Student: The target is the cell shape determination protein CcmA, from the Bacteroidota/Chlorobiota group: MSIITAGTICEGKLRSPGSIRIEGRIVGEIVAAQTVSIGSSGEVEGNVSAKTVTVGGKVSGGVLAQEKLVFESKAVVRGDVRAAKLVIDEGALFDGKCIMSDSKGMPSQIGSEVKPDLRRPDQK

The starting nanobody is: DVQLQESGGGLVQAGGSLRLSCAASGSSFPIIEMGWWRQAPGKEREFVARIGFFEPPVLADSVKGRFTISIDSAENTLALQMNRLKPEDTAVYYCFAEGMGDYWGQGTQVTVSS

A model of the two together, with the target as the first chain:
């Protein structure tokens, strides 16, 4: 389990074969094989992918939860999400599209609206 | 661990069409982007197209209007539809996926004859 503590600011890609707990601020991408948990003080600007994602703080970007996505009561999520199950606690704020899916890891396009492309075309 | 398997390559006359497919198997780790790159003999590998969960489809300028990238949800495969093929499209085409790491297929040969 990896923990990004409150007050930490990270810019880039964070990839873990396990689970990640976010209490700080991340600008970039988060990919975990198991769980990403964003605490009430956690902020993510970018994309989050895991089997299970629990949001207690702020996410501005996309969320892919292969199995389950939970928005806790103080969650603020702006962007598009994909999940097999979605649980939204009373008080959570979600502004975006939700696609319910049981697809196994294949990418699919969420929304046809253009977002800034942060990746270069010549990336391997 | 993710394994990628390309299919659909072959020999085709200029002006013709081919459809490449790529199936992903192995790990259940989320795949967040897939795409196609190609390499002609004696040249550097070049980007062709990509599609992802978080991004709209992007095609290289050299193939816009002729190639289309899509996900075939019925077959759960990545596809590249290549129309109005030219001899300069001759290359080995590689499937690419991004997830826990970067994954590449073994490649499929596309040969476009005059």
């Amino acid at each position: 389990m990896s923990i990004i503590t409150a007050g930490t600011i990270c810019e880039g890609k964070l990839r873990s074969p396990g689970s990640i707990r976010i209490e700080g601020r991340i600008v970039g991408e988060i990919v975990a094989a198991q769980t990403v948990s964003i605490g009430s003080s956690g902020e993510v600007e970018g994309n989050v992918s895991a089997k299970t994602v629990t949001v207690g703080g702020k996410v501005s970007g996309g969320v892919l939860a292969q199995e389950k996505l939970v928005f806790e009561s103080k969650a603020v999520v702006r962007g598009d999400v994909r999940a097999a199950k979605l649980v939204i606690d009373e008080g959570a704020l979600f502004d975006g599209k939700c696609i319910m899916s049981d697809s196994k890891g294949m990418p699919s396009q969420i929304g046809s609206e253009v977002k800034p492309d942060l990746r270069r075309p010549d990336q391997k | 661990d993710v394994q990628l398997q390309e299919s659909g390559g072959g020999l085709v006359q200029a002006g013709g069409s081919l459809r490449l497919s790529c199936a992903a198997s192995g790990s259940s780790f989320p795949i967040i982007e897939m795409g196609w790159w190609r390499q002609a003999p004696g040249k550097e590998r070049e980007f062709v197209a990509r599609i992802g969960f978080f991004e709209p489809p992007v095609l290289a300028d050299s193939v816009k209007g002729r190639f289309t990238i899509s996900i075939d949800s019925a077959e759960n495969t990545l596809a590249l539809q290549m129309n109005r093929l030219k001899p300069e499209d001759t290359a080995v085409y590689y499937c690419f996926a991004e997830g826990m790491g970067d994954y590449w297929g073994q490649g499929t040969q596309v040969t476009v004859s005059s």

What does the site look like?

Tutor: The target's strands offer small or nonpolar side chains, such as V31, A50 and L64, among charged ones, such as R15, E29 and R82. Its long C-terminal loop runs through M106, P107 and I110 into a highly charged end. Numbering is sequential along each chain, with no antibody scheme. All structures and outcomes here are model predictions, so experiments might show different effects on binding.

Student: In the first trial, what happens to binding with F54Y/D102Q?

Tutor: It is predicted to stay put, so the start remains the current lead. The swaps add a hydroxyl in CDR2 and remove a charge in CDR3, but neither design has a reliable pose to interpret.

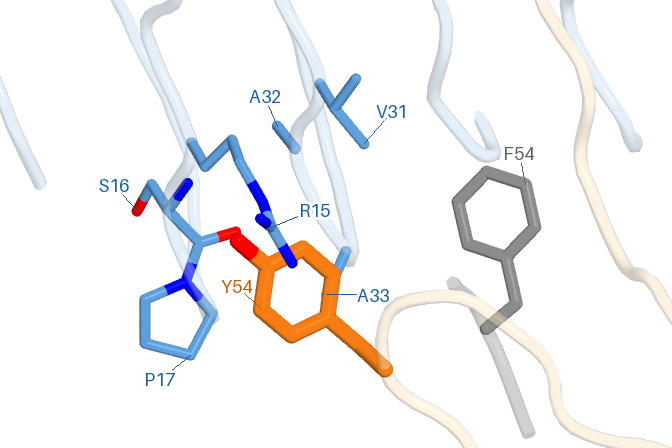
F54Y near target R15, P17 and V31, with the old binder laid onto the new pose, the old side chain gray, the new one orange and target residues blue. Dashes in these pictures mark polar contacts in a single prediction; the description keeps to bonds found in a majority of the models.

Student: Is F29L/G99D/G101S harmful or helpful?

Tutor: Harmful, by prediction. CDR1 loses a ring and CDR3 loses flexible glycines, but the binder's placement is too uncertain to supply a reason.

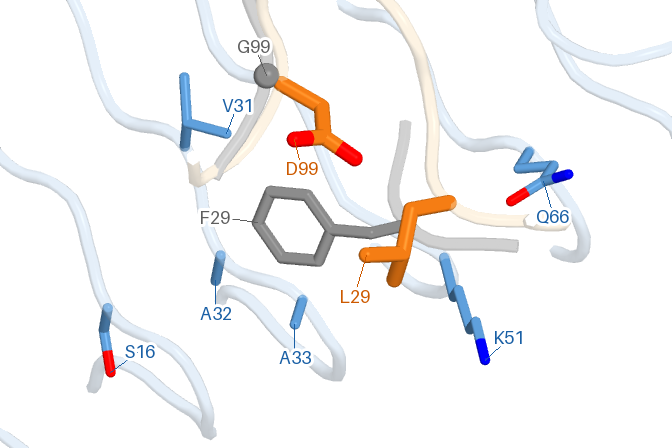
F29L and G99D with target V31, A33 and Q66.

Student: Does F54R/E55L improve binding, or is it a liability?

Tutor: It's a predicted liability. CDR2 becomes more positive, though again there are no trustworthy contacts to explain the decline.

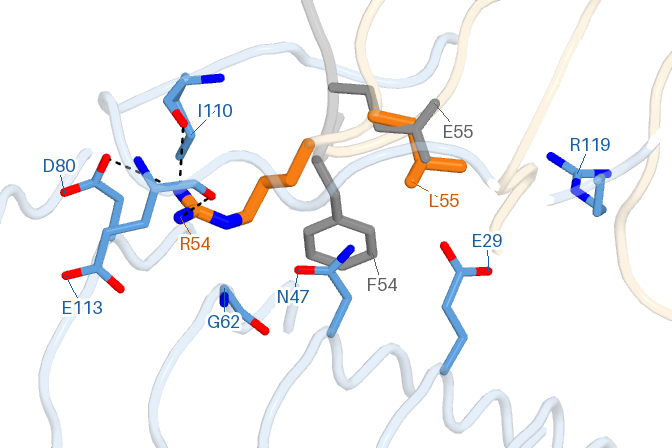
F54R and E55L with target E29, N47 and I110.

Student: How would P30I/F53Y change engagement with the target?

Tutor: Modelled engagement is about unchanged. Replacing the rigid proline and adding a hydroxyl leaves the pose unresolved.

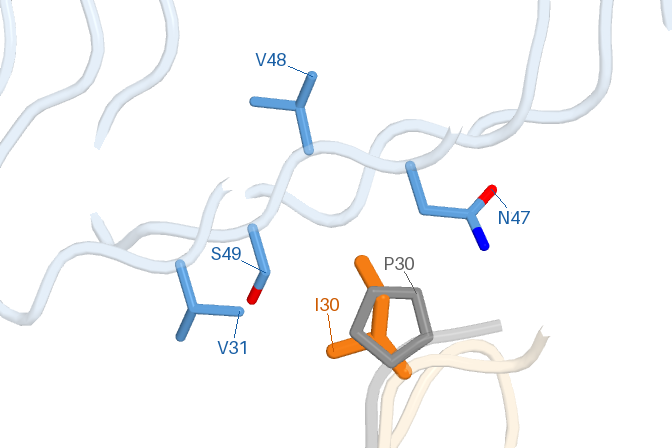
P30I near target V31, N47 and S49, with the old binder laid onto the new pose.

Student: What happens to binding in the S28N/F29Y/D102E variant?

Tutor: It is expected to stay about level. These fairly conservative swaps yield no dependable placement, and the start is still the current lead.

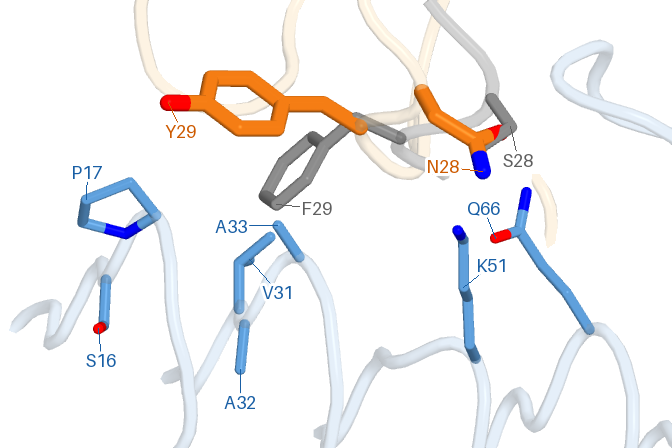
F29Y and S28N with target A33, K51 and Q66.

Student: Is M34V/F53Y harmful or helpful?

Tutor: Very helpful, the predictions say, and it becomes the current lead. A credible pose appears: binder V34 rests against target M106 and P107, while binder Y53 meets L64 and R82 on the target's strands and S103, P107 and S108 in its loop. The tyrosine may hold those surfaces together. However, F53Y brings no gain alongside P30I, so the credit stays with the pair.

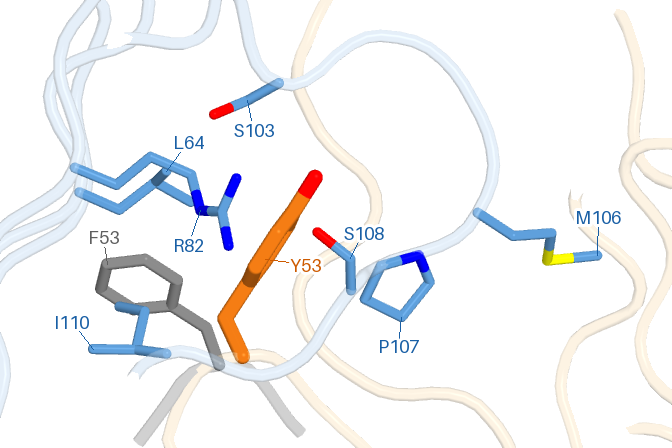
F53Y with target L64, R82, S103 and P107.

Student: Does E33L/R50L/F96L improve binding, or is it a liability?

Tutor: It's a large predicted liability, and the pose becomes uncertain. In the current lead, binder E33 and R50 form salt bridges with target R120 and D122 respectively, and binder F96 lies against target K124. Leucine cannot pair with those charges, which may explain the loss.

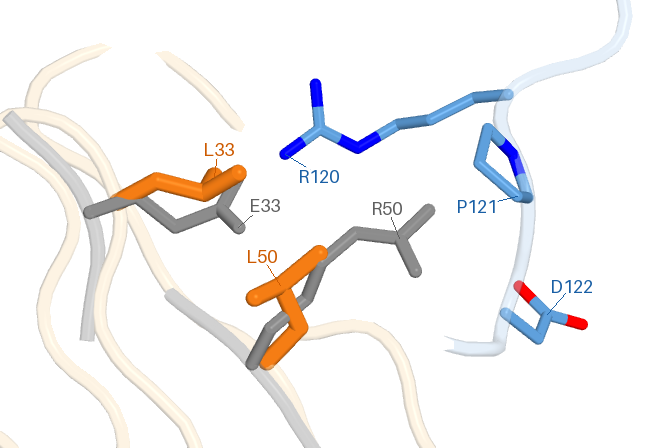
R50L and E33L near target R120, P121 and D122, with the variant laid onto the earlier design's pose.

Student: How would E55Y/M100V change engagement?

Tutor: It strengthens predicted engagement, and both swaps carry forward. Binder position 55 gives up a salt bridge to target R120 but keeps a backbone hydrogen bond to Q109. Its tyrosine hydrogen-bonds to target E29 and N47 and lies along K115, P116, D117 and R119. Binder V100 loses methionine's backbone bond to target R15, but adds S16 and A32 to its contacts with V31 and A33, a patch that plausibly suits a compact side chain. Binder E33 also gains a salt bridge to target R119. Either swap could drive the gain.

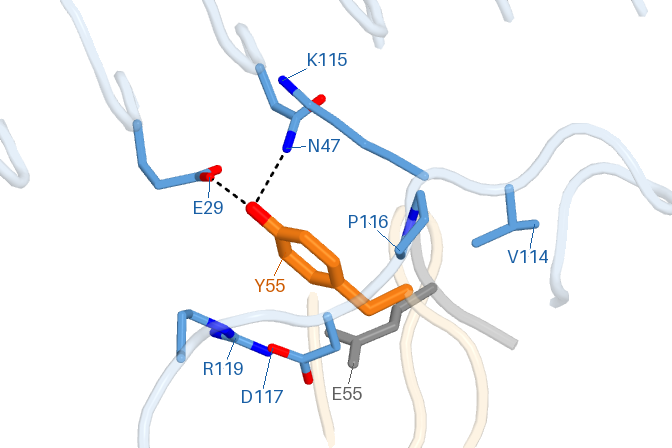
E55Y with target E29, N47, D117 and R119.

Student: What happens to binding with Y53W/G99Y?

Tutor: Computed binding falls sharply. Binder W53 keeps the tyrosine's partners and adds target S103 and I110, while Y99, like the glycine before it, only grazes the target. Binder P30 loses target A50, and binder V100 shifts from target A32 toward R15 and P17. The added bulk may disturb the fit, but the contacts don't explain so large a drop.

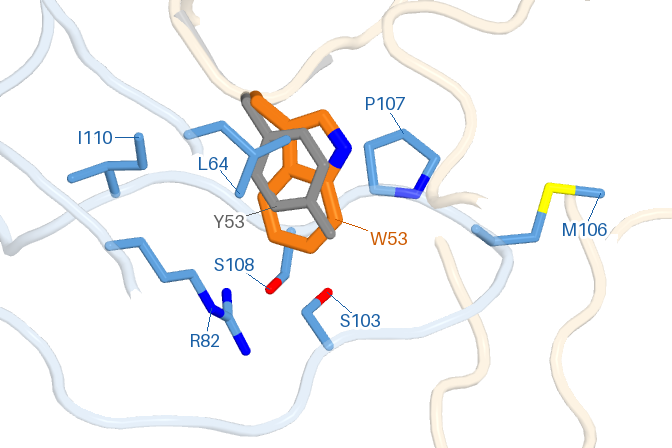
Y53W with target L64, R82, P107 and I110.

Student: Is F29A/V58K/G101Y harmful or helpful?

Tutor: Helpful in the model, making this the current lead. Binder A29 reaches target A33 just as phenylalanine does, so the ring seems dispensable. Binder K58 trades valine's packing against target D117 for a glancing contact, and Y101 loses glycine's backbone bond to target R15. Elsewhere, binder P30, Y53 and V100 gain target S49, S103 and P17 respectively. The benefit may come from neighbours settling in, and no single swap can claim it.

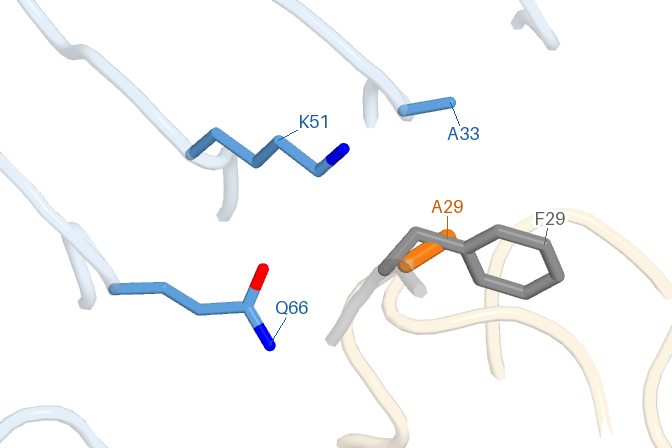
F29A with target A33, K51 and Q66.

Student: Does Y53L/D102E improve binding, or is it a liability?

Tutor: It's a liability, as modelled. Binder E102 preserves the salt bridge to target R15. Binder L53 still meets target L64, P107 and I110, but loses R82, S108 and S103, including the hydrogen bond to the S103 backbone. That suggests tyrosine's reach and hydroxyl matter, although the swaps aren't separated.

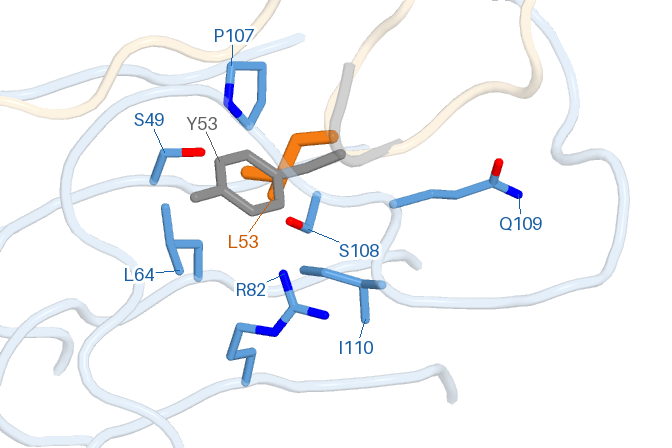
Y53L with target L64, R82, P107 and I110.

Student: How would P30L/G52L/P57L change engagement?

Tutor: It weakens computed engagement. Binder L30 retains target S49, A50 and Q66 and adds L64, but neighbouring A29 slips off target A33. Binder positions 52 and 57 only skim the target before and after, so those leucines seem to add bulk without useful packing.

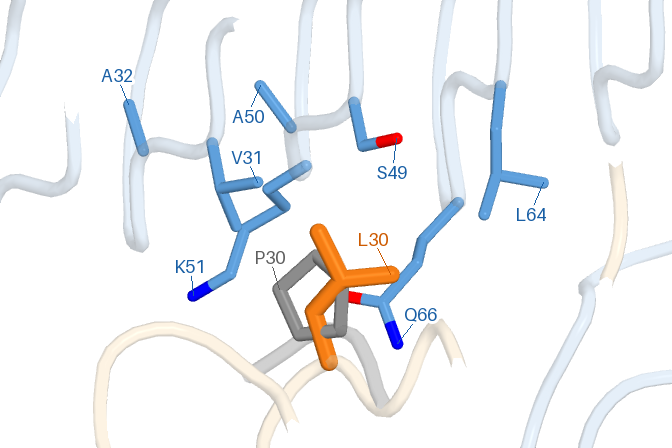
P30L with target S49, A50, L64 and Q66.

Student: What happens to binding in the F54I/P57I/D102Q variant?

Tutor: It is predicted to drop steeply, with no reliable pose left. The swaps remove the binder ring lying against target N47, G62 and I110, and the charge paired with target R15. Binder P57 makes little contact but may shape CDR2. Any of these losses could contribute.

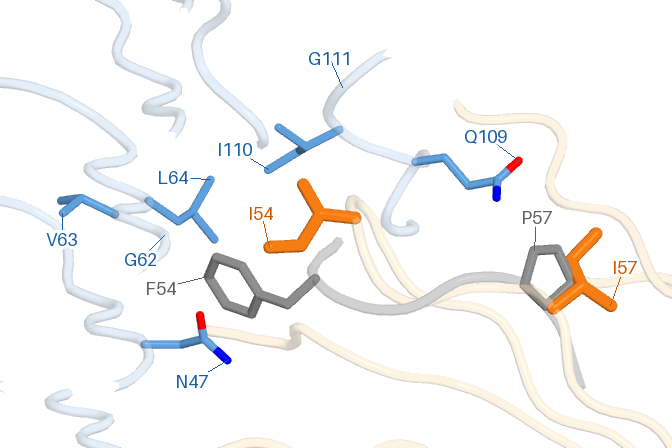
F54I and P57I near target N47, G62, Q109 and I110, with the variant laid onto the earlier design's pose.

Student: Is E33S/F96W harmful or helpful?

Tutor: Harmful, according to the prediction. Binder S33 loses the salt bridge to target R119, which may outweigh relief from the like charge of target D117. Neither ring at binder position 96 holds a steady contact, but binder W37 loses target D122, Q123 and K124, perhaps an indirect cost of the larger ring.

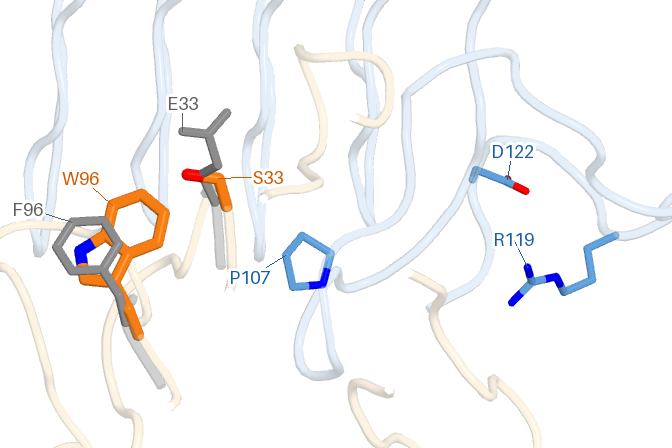
E33S and F96W with target P107, R119 and D122.

Student: Does R50D/P56N improve binding, or is it a liability?

Tutor: It's an expected liability. Reversing the charge at binder position 50 moves its salt bridge from target D117 to K115. Binder N56 replaces proline's packing against target V114 with hydrogen bonds to Q109 and the backbone of S112 and E113. The contacts alone don't explain the decline, though new polar bonds may fail to repay the cost of shedding water and rearranging a loop.

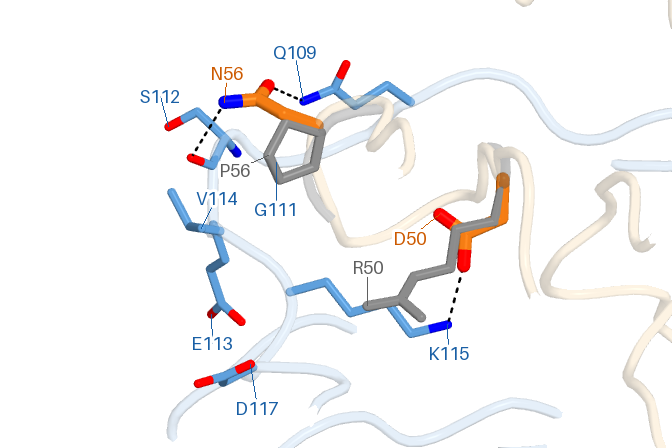
P56N and R50D with target Q109, S112, K115 and D117.

Student: How would P30A/F96H/D102Y change engagement?

Tutor: It greatly weakens modelled engagement. Binder A30 keeps target Q66 but loses S49 and A50. Binder Y102 still hydrogen-bonds to and touches target R15, without the charge pairing. Binder position 96 remains out of steady contact, while Y53 loses its hold on target S103. Several losses probably add up.

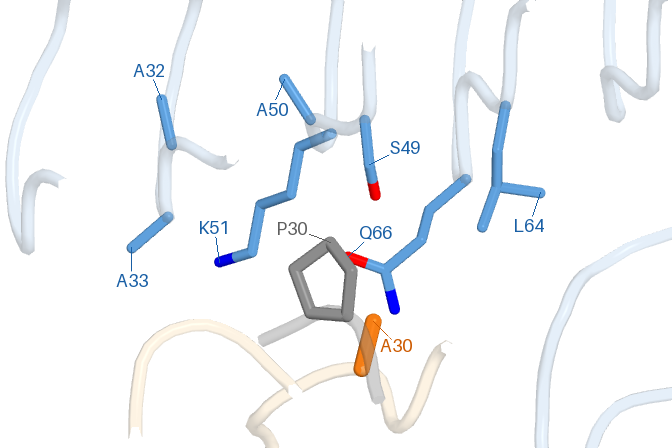
P30A with target S49, A50 and Q66.

Student: What happens to binding with F54V/Y55P?

Tutor: Predicted binding goes far down. Binder V54 only brushes the target, losing phenylalanine's packing against target N47, G62 and I110. Binder P55 gives up the hydrogen bonds to target E29 and N47 and contact with D117 and R119, and binder E33 loses its salt bridge. Proline may also bend CDR2 unfavorably.

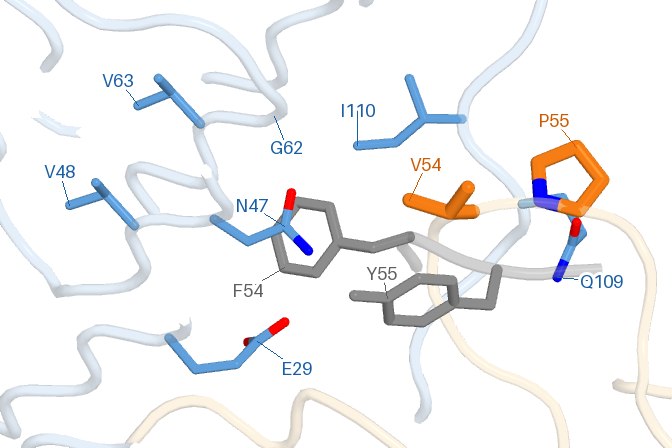
F54V and Y55P with target E29, N47, G62 and I110.

Student: Is Y55E/F96S harmful or helpful?

Tutor: Neither, by prediction, so the current lead stands. Binder E55 loses the tyrosine's hydrogen bonds and packing, while S96, like F96, has no lasting contact. Binder P30 and I51 pick up target L64 and Q109 respectively, perhaps compensating. So Y55 looks replaceable in this setting despite its contacts, hinting that the previous trial's loss owes more to removing F54 or introducing proline.

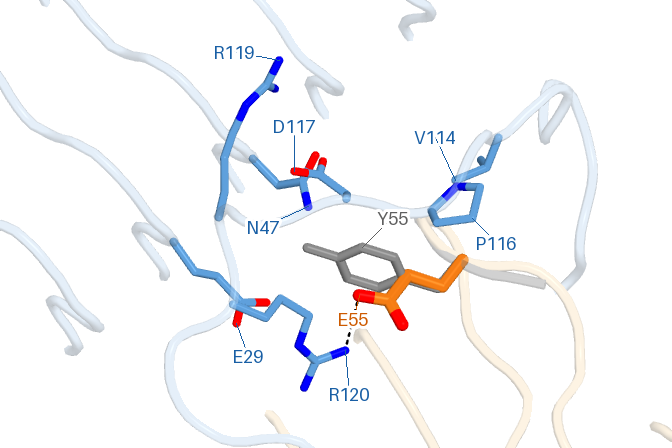
Y55E with target E29, N47, D117 and R119.

Student: Which design comes out best overall?

Tutor: The one carrying F29A/M34V/F53Y/E55Y/V58K/M100V/G101Y, with a confidently modelled interface and far better predicted binding than the start: DVQLQESGGGLVQAGGSLRLSCAASGSSAPIIEVGWWRQAPGKEREFVARIGYFYPPKLADSVKGRFTISIDSAENTLALQMNRLKPEDTAVYYCFAEGVYDYWGQGTQVTVSS

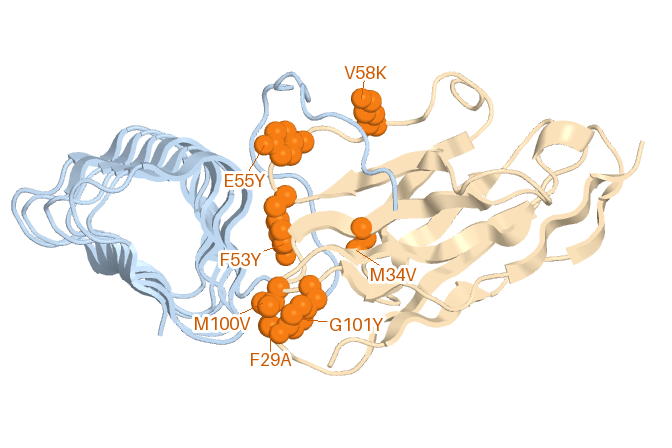
The whole final complex, with the target pale blue, the binder pale orange and side chains that differ from the start as orange spheres.

Student: What does this target want from a binder?

Tutor: The predictions favor a binder that grips the strands and the C-terminal loop together. At the centre, they favor tyrosine at binder position 53, spanning target L64, R82 and the loop around P107, with valine at 34 against target M106 and P107 and phenylalanine at 54 against target N47, G62 and I110. Compact side chains at binder positions 29, 30 and 100 suit the surface around target A33 and A50, with proline preferred at 30. The framework contributes too: binder I71, N76 and L78 meet target M106, and binder W37 and W104 meet the target's tail.

Around that core, the favored design pairs binder E33 with target R119, R50 with target D117, E98 with target K13 and D102 with target R15. Binder position 55 accepts tyrosine or glutamate. The predictions discourage removing or reversing the charges at 33, 50 and 102, putting leucine or tryptophan at 53, shrinking 54 or placing proline at 55. Since every trial combines swaps, each of these preferences is an inference.